The target was a chemosensory protein from Ditrysia, with this sequence: MLAVCFLVYIVTPVLSDYYNPRYDDFDINPLIENDRILVSYSKCFLDQGPCTPEAKDFKKVIPEALESSCGKCSPKQKQLIKTVIRAIIAAHPYTWDQLVNKYDGEKKHRETFNKFLEEKDR

The starting binder was a nanobody, numbered sequentially along its chain: EVQLVESGGGLVQPGGSLTLSCAASGFTSPPPLMAWYRQAPGKKRELVAYIFGPDNTLYMKSVKGRFTISRDNAKNSVYLQMNSLRAEDTAVYYCAARDLLIQKLYWGQGTLVTVSS

Predicted complex (target, then binder):
């Protein structure tokens, strides 16, 4: 009834503690292909505009993801996040400066963040 | 001192091709982000393409399939191969690099591309 203990002995898998897997297949193409949508998400993150439910979920985890170098991001989530971040950095450099000042104003994560952006995807 | 120097601009007919080059100097190590921007008369400067690290690229929609960005870190250079050029591609093209540690954006002086009959 409560005791299925034989699984613990043979296999103690490190359960993946990733963020919600529903976001593994989040479609970023509208953000990348539509500058207005990319700007709207950025304004949500800056507290300068409204958030969609998805953007609110993403915003909530930014501090933890930054601290951990996306340690709880699945491989698919890492690829999606890197693509969106690179697009913001390149297309909206002033907006990117604002985001960096808001979330890393103390400059604690610059090197680990750069390494994250440069990691090869699996 | 960091410098970015563009070359390869000129006059070309519609349907033609050009290769833009950008030589970077003064960086201690290759910057992670390099990009091409363009500015047509009376318009805002806009991103054309970027390359992040060795092979992560992104293109604006109107140039995807016609333009290719690449880099050669041994030469500290980034390139923009422009094929199937159209009159709407006429602009001053700027090379840029981003230092993500200090959050500084470096610009070249620009090279003019004119697509006209």

All structures and binding changes described here were predicted by computation, not observed in experiments.

The first variant carried L100→I in CDR3, where the leucine lay against target I89 and N114. With this substitution, predicted affinity fell, and the starting sequence remained the working design. The complex could not be modelled reliably, so contacts offered no explanation.

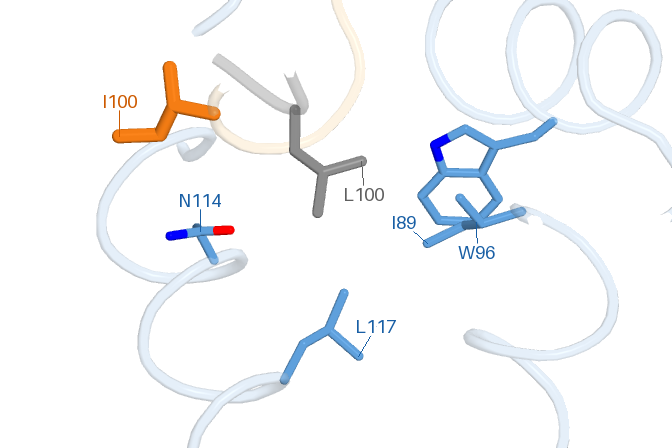
L100→I is shown near target I89 and N114, with the old side chain gray, the new one orange and target residues blue. The close-ups each come from a single predicted structure, whose polar contacts are dashed; the text counts only contacts that most of the models share.

L100→T replaced the same leucine beside target I89 and N114. Judged against the working design, it conferred greatly diminished predicted binding. No dependable pose emerged, although threonine, being short and branched near the backbone, may have lacked leucine's reach.

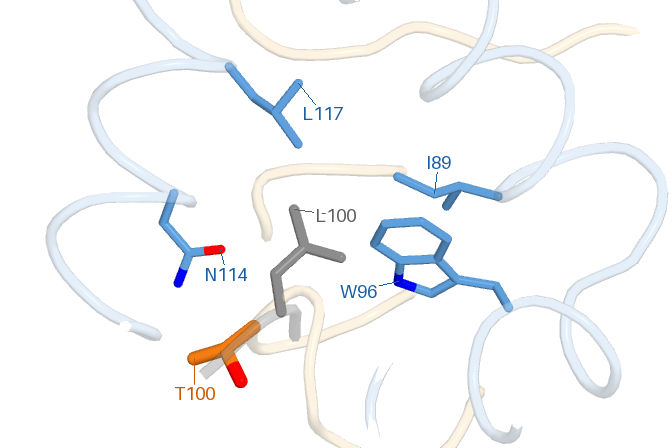
L100→T is shown with target I89, W96, N114 and L117.

P32→A in CDR1 came with R98→Y in CDR3. The proline had touched target E118, while the arginine had met target P93 and formed a salt bridge with D97. As a result of the pair, predicted affinity was gained, and this became the working design. Binder A32 still touched target E118, and binder Y98 hydrogen-bonded to target D97 while resting against I89, P93 and W96. Tyrosine plausibly suited this nonpolar patch with its acidic edge, though neither substitution was tested alone.

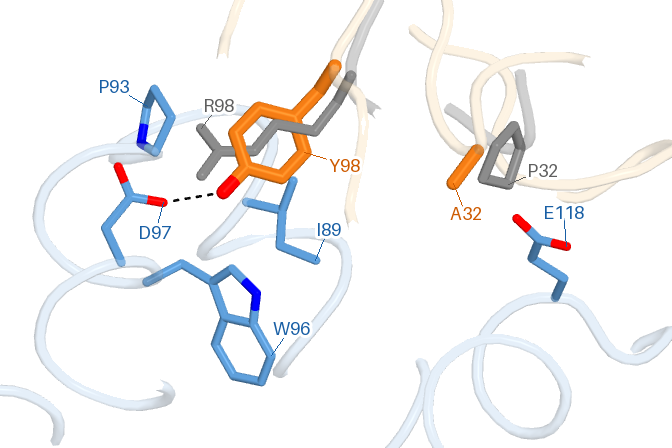
R98→Y and P32→A are shown with target I89, P93, W96, D97 and E118.

The next variant combined L33→K in CDR1, D55→N in CDR2 and L100→H, whose original side chains touched target A90, K120 and N114, respectively. With these substitutions, modelled affinity fell sharply. The binder could not be placed with confidence. A charged lysine beside nonpolar target A90 may have been costly, but its share was unknown.

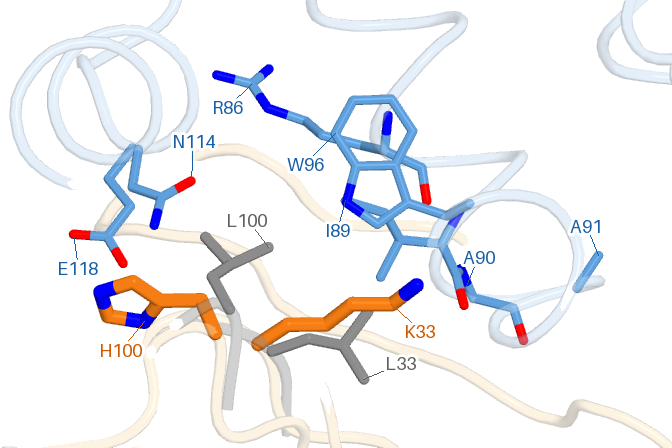
L100→H and L33→K are laid onto the earlier design's pose, near target I89, A90 and N114.

A32→V, L58→V in CDR2 and L100→E altered residues resting on target E118, I32 and N114, respectively. Judged against the working design, they conferred essentially no change in predicted binding and were not kept. In a shifted pose, binder V32 retained target E118, while binder V58 had no steady partner. Binder E100 made a backbone hydrogen bond to target N114 but approached the like charge of E118, so gains and losses may have cancelled.

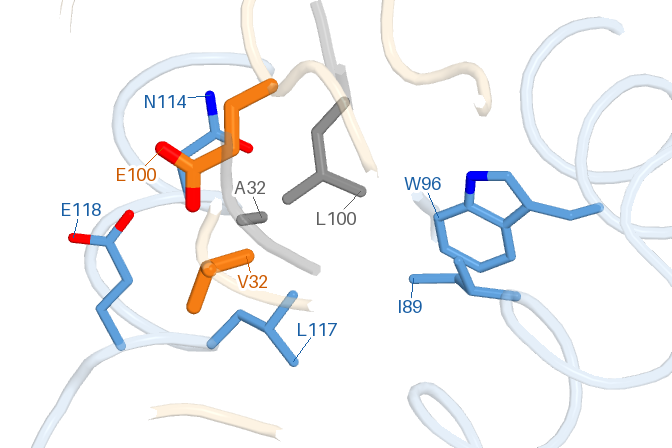
L100→E and A32→V are shown with target N114, L117 and E118.

Y50→F and F52→K changed two aromatic residues in CDR2. The tyrosine had contacted target R86 and A90, and the phenylalanine target R86, I89, L117 and E118. As a result of the pair, much predicted affinity was lost. There was no trustworthy structure, but lysine would plausibly have been repelled by target R86 and covered the nearby nonpolar surface poorly.

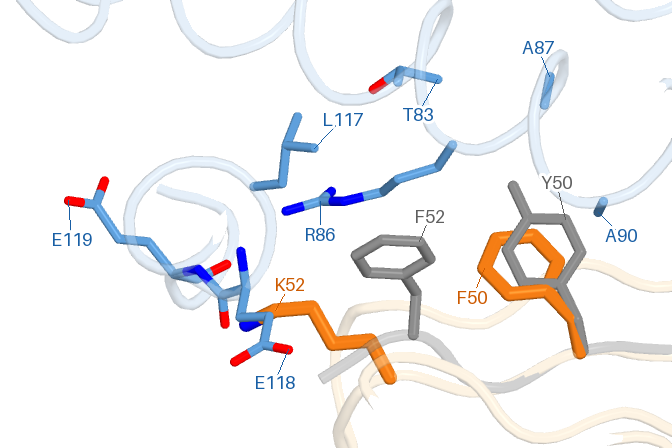
F52→K and Y50→F are laid onto the earlier design's pose, near target R86, A90 and L117.

F52→D replaced that same phenylalanine, together with D55→S beside target K120 and L101→R in CDR3, where the leucine only grazed target N114. With these substitutions, computed affinity dropped steeply. Again the pose was unresolved. Burying a charge of either sign at binder position 52 may have been unfavorable, although both variants carried other changes.

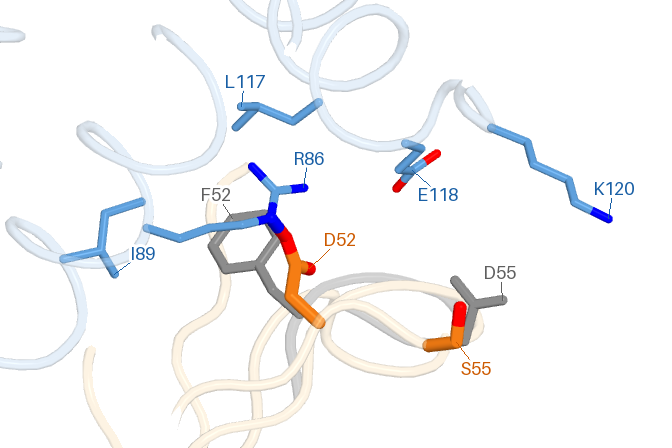
F52→D and D55→S are shown with target R86, I89, L117, E118 and K120.

Y50→L, D55→S and Y98→T came next. Binder Y50 had lain against target R86 and A90, binder D55 against target K120, and binder Y98 against target I89, P93, W96 and D97. Compared with the working design, the set left predicted binding about the same and was not adopted. Binder L50 kept target R86, while the serine and threonine merely brushed target K120 and I89. New contacts elsewhere, including binder L58 with target T83 and binder L100 with target I89, perhaps compensated.

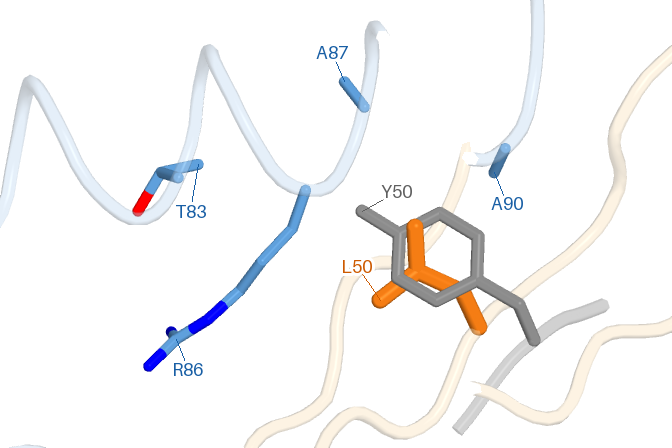
Y50→L is shown with target T83, R86, A87 and A90.

L100→I was then tried in the background containing A32 and Y98, where the leucine touched target N114. Predicted affinity was neither gained nor lost, and leucine stayed. Isoleucine kept the same contact. Since this substitution had been unfavorable earlier, its effect apparently depended on the surrounding residues.

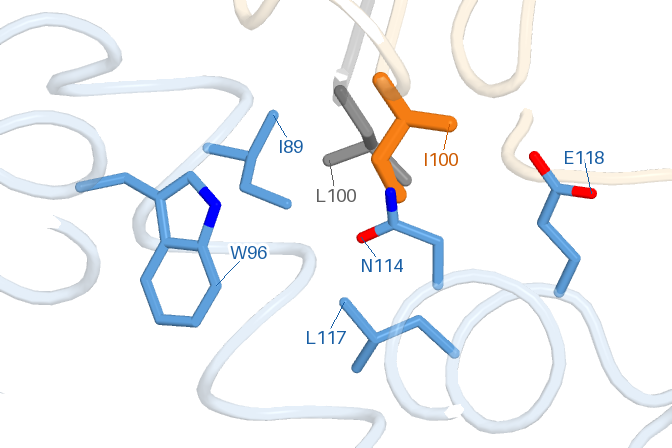
L100→I is shown with target I89, W96, N114, L117 and E118.

L58→R replaced a CDR2 leucine that leaned on target I32. With this substitution, predicted affinity rose, and R58 joined the working design. The arginine still met target I32, and binder framework residue L47 gained contact with target A91, although binder N56 lost hydrogen bonds to the target backbone. These contacts did not clearly explain the gain; attraction to nearby target E33 was one possibility.

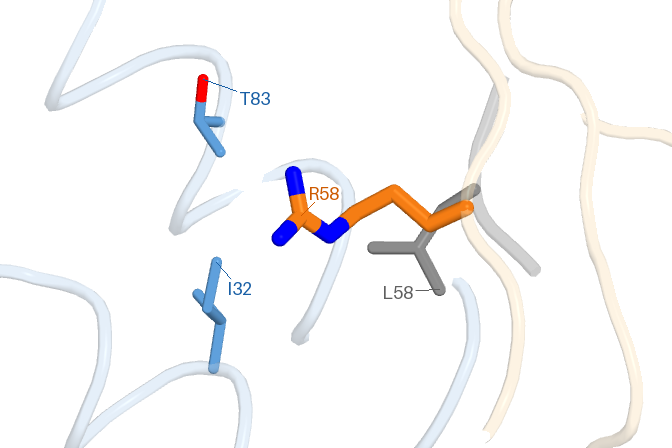
L58→R is shown with target I32 and T83.

Y50→I, F52→L and P54→A made three CDR2 side chains smaller. The tyrosine had covered target R86, A87 and A90, the phenylalanine target R86, I89, L117 and E118, and the proline target K120. Judged against the working design, they conferred improved predicted binding, and all were carried forward. The isoleucine touched target R86, the leucine target K82, R86 and L117, and the alanine target K120.

The pose also moved. Binder framework residues Y37 and L47 left target A90, while in CDR1, P30 gained a backbone hydrogen bond to target N114 and A32 reached target L117. A slimmer CDR2 may have let CDR1 settle against that helix, though no single substitution could take the credit.

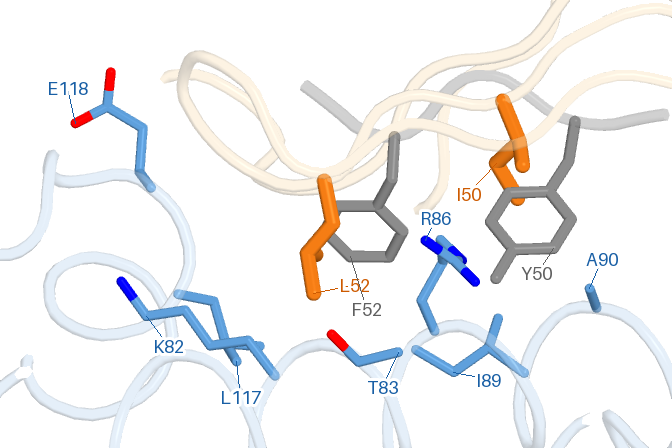
F52→L and Y50→I are shown with target K82, R86, A90 and L117.

L33→I, T57→G and L100→N involved all three loops. Binder L33 had touched target R86 and I89, binder T57 had made a backbone hydrogen bond to target R86, and binder L100 had met target V100, F113 and N114. As a result of the set, a great deal of predicted affinity was lost. The isoleucine added target A90, the glycine held no lasting contact, and the asparagine lay against target F113 and L117. The framework returned to target A90 and CDR1 lost contacts with target N114, L117 and E118, suggesting that the newer seating had been undone.

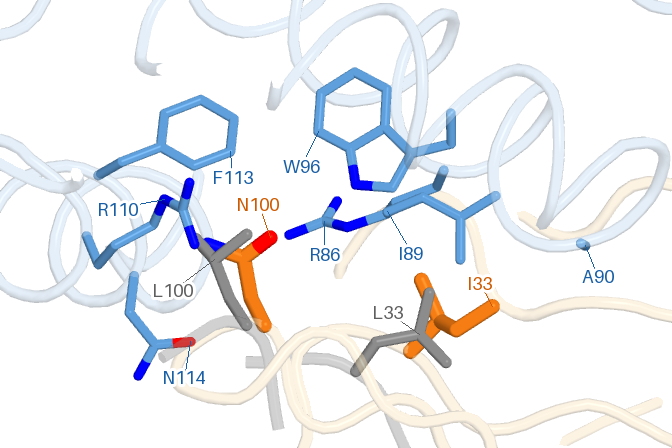
L100→N and L33→I are shown with target R86, I89, A90, F113 and N114.

L52→Y was paired with L101→V. The first leucine had contacted target K82, R86 and L117, and the second target R110, E111 and N114. With the pair, modelled affinity fell greatly. Tyrosine hydrogen-bonded to the backbone of target L117 and E118, but valine scarcely reached target R110, and binder P30, A32 and I50 lost contacts. The added hydrogen bonds apparently did not repay the disturbed packing.

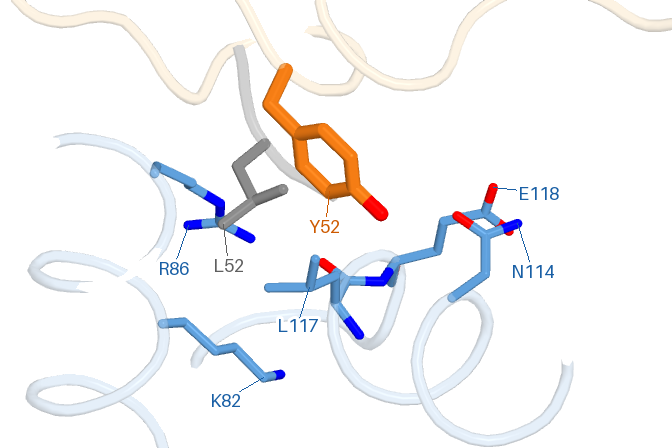
L52→Y is shown with target K82, R86, N114, L117 and E118.

L33→K, I50→Y and L52→V changed residues that all touched target R86 and between them reached K82, I89 and L117. Relative to the working design, they conferred much weaker predicted binding. No reliable complex was obtained. Both variants with lysine at binder position 33 had fared badly, consistent with a nonpolar preference there but not proof of one.

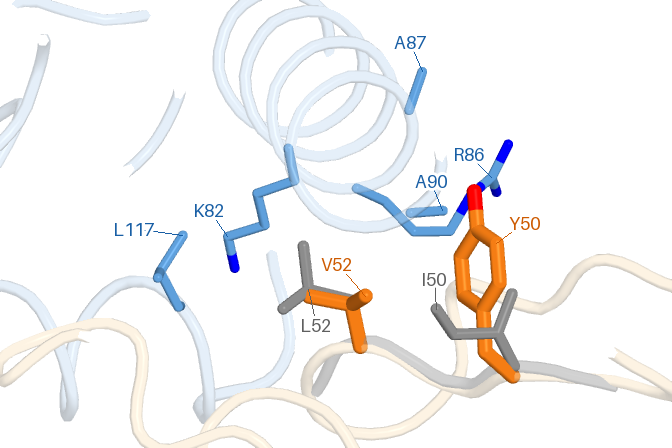
L52→V and I50→Y are laid onto the earlier design's pose, near target K82, R86, A90 and L117.

T28→K in CDR1 accompanied Q103→F in CDR3. The threonine only skimmed target E111, whereas the glutamine hydrogen-bonded to target D97, N101 and R110 and rested on V100. As a result of the pair, predicted affinity was lost by a wide margin. The pose was uncertain, but a likely cause was that phenylalanine could not replace an amide that both donated and accepted hydrogen bonds.

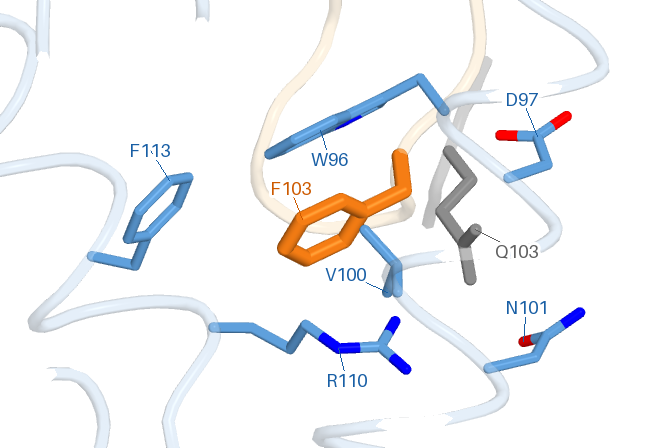
Q103→F is shown with target D97, V100, N101 and R110.

I50→Y, L52→F and A54→G restored the CDR2 rings around target R86 and removed the methyl group beside target K120. With these substitutions, predicted affinity declined. The tyrosine regained target A87 and A90, the phenylalanine met target R86, L117 and E118, and the glycine had no stable partner. The framework moved back to target A90 as CDR1 lost contacts with target N114 and L117, suggesting that the rings favored the older pose.

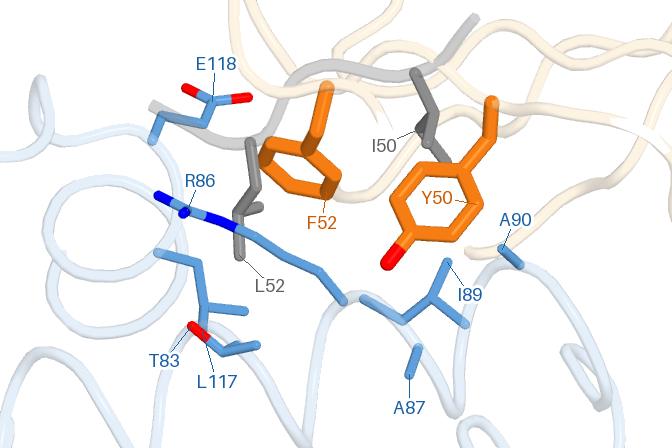
L52→F and I50→Y are shown with target R86, A87, A90, L117 and E118.

L52→V, R58→K and L101→V were tried together. Binder R58 by now formed a salt bridge with target E33 while lying close to the like-charged R86, and the leucines occupied their patches around target L117 and R110. Judged against the working design, the set conferred diminished predicted binding. The valines kept most of the leucines' partners, but lysine touched target R86 without bridging to E33. That missing bridge, or looser packing by the shorter valines, may have accounted for the decline.

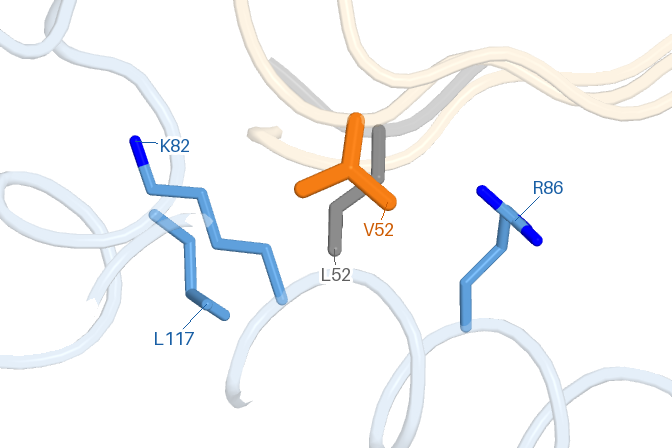
L52→V is shown with target K82, R86 and L117.

L52→F alone replaced the leucine lying among target K82, R86 and L117. As a result, much computed affinity was lost. The ring kept target R86 and L117 but not K82, and the pose shifted, separating binder P30 from target N114 and binder I50 from target R86. This single change gave the clearest indication that an aromatic ring at position 52 was too bulky for the working design's pose.

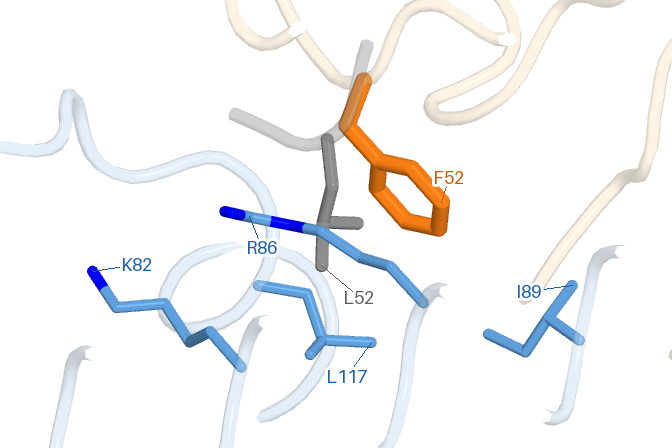
L52→F is shown with target K82, R86, I89 and L117.

T57→Y changed a CDR2 residue whose backbone hydrogen-bonded to target R86. With this substitution, predicted affinity stayed about where it was, and threonine was retained. Tyrosine preserved the bond, presumably because it depended little on the side chain.

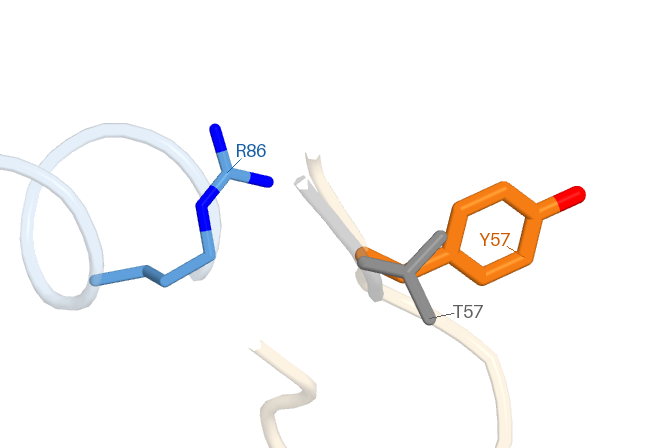
T57→Y is shown with target R86.

The best design overall carried P32→A, Y50→I, F52→L, P54→A, L58→R and R98→Y, and was predicted to bind far better than the start. Its sequence was: EVQLVESGGGLVQPGGSLTLSCAASGFTSPPALMAWYRQAPGKKRELVAIILGADNTRYMKSVKGRFTISRDNAKNSVYLQMNSLRAEDTAVYYCAAYDLLIQKLYWGQGTLVTVSS

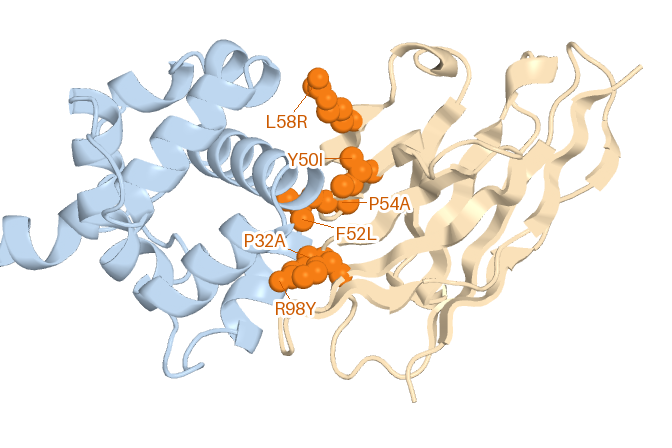
The whole final complex is shown with the target pale blue, the binder pale orange and side chains that differ from the start as orange spheres.

Against this target, the predictions favored a binder that laid compact nonpolar side chains along the helices, with polar contacts around them. In the confidently modelled final complex, binder L33, I50 and L52 gathered around target R86, with the strongest evidence for leucine at 52. Binder P30 and A32 offered backbone hydrogen bonds to target N114, and the long, positive R58 reached target E33. In CDR3, Y98 met target W96 and D97, L100 and L101 covered the surface around target V100 and R110 to N114, and the Q103 amide bonded to target D97, N101 and R110. Binder position 57 tolerated a larger side chain.

The predictions disfavored an aromatic ring at binder position 52 once CDR2 had been slimmed, and threonine at 100. With less certainty, because the substitutions came in groups, they also argued against a charge at 33 or 52, the loss of the amide at 103, and changes that drew CDR1 away from target N114 and L117.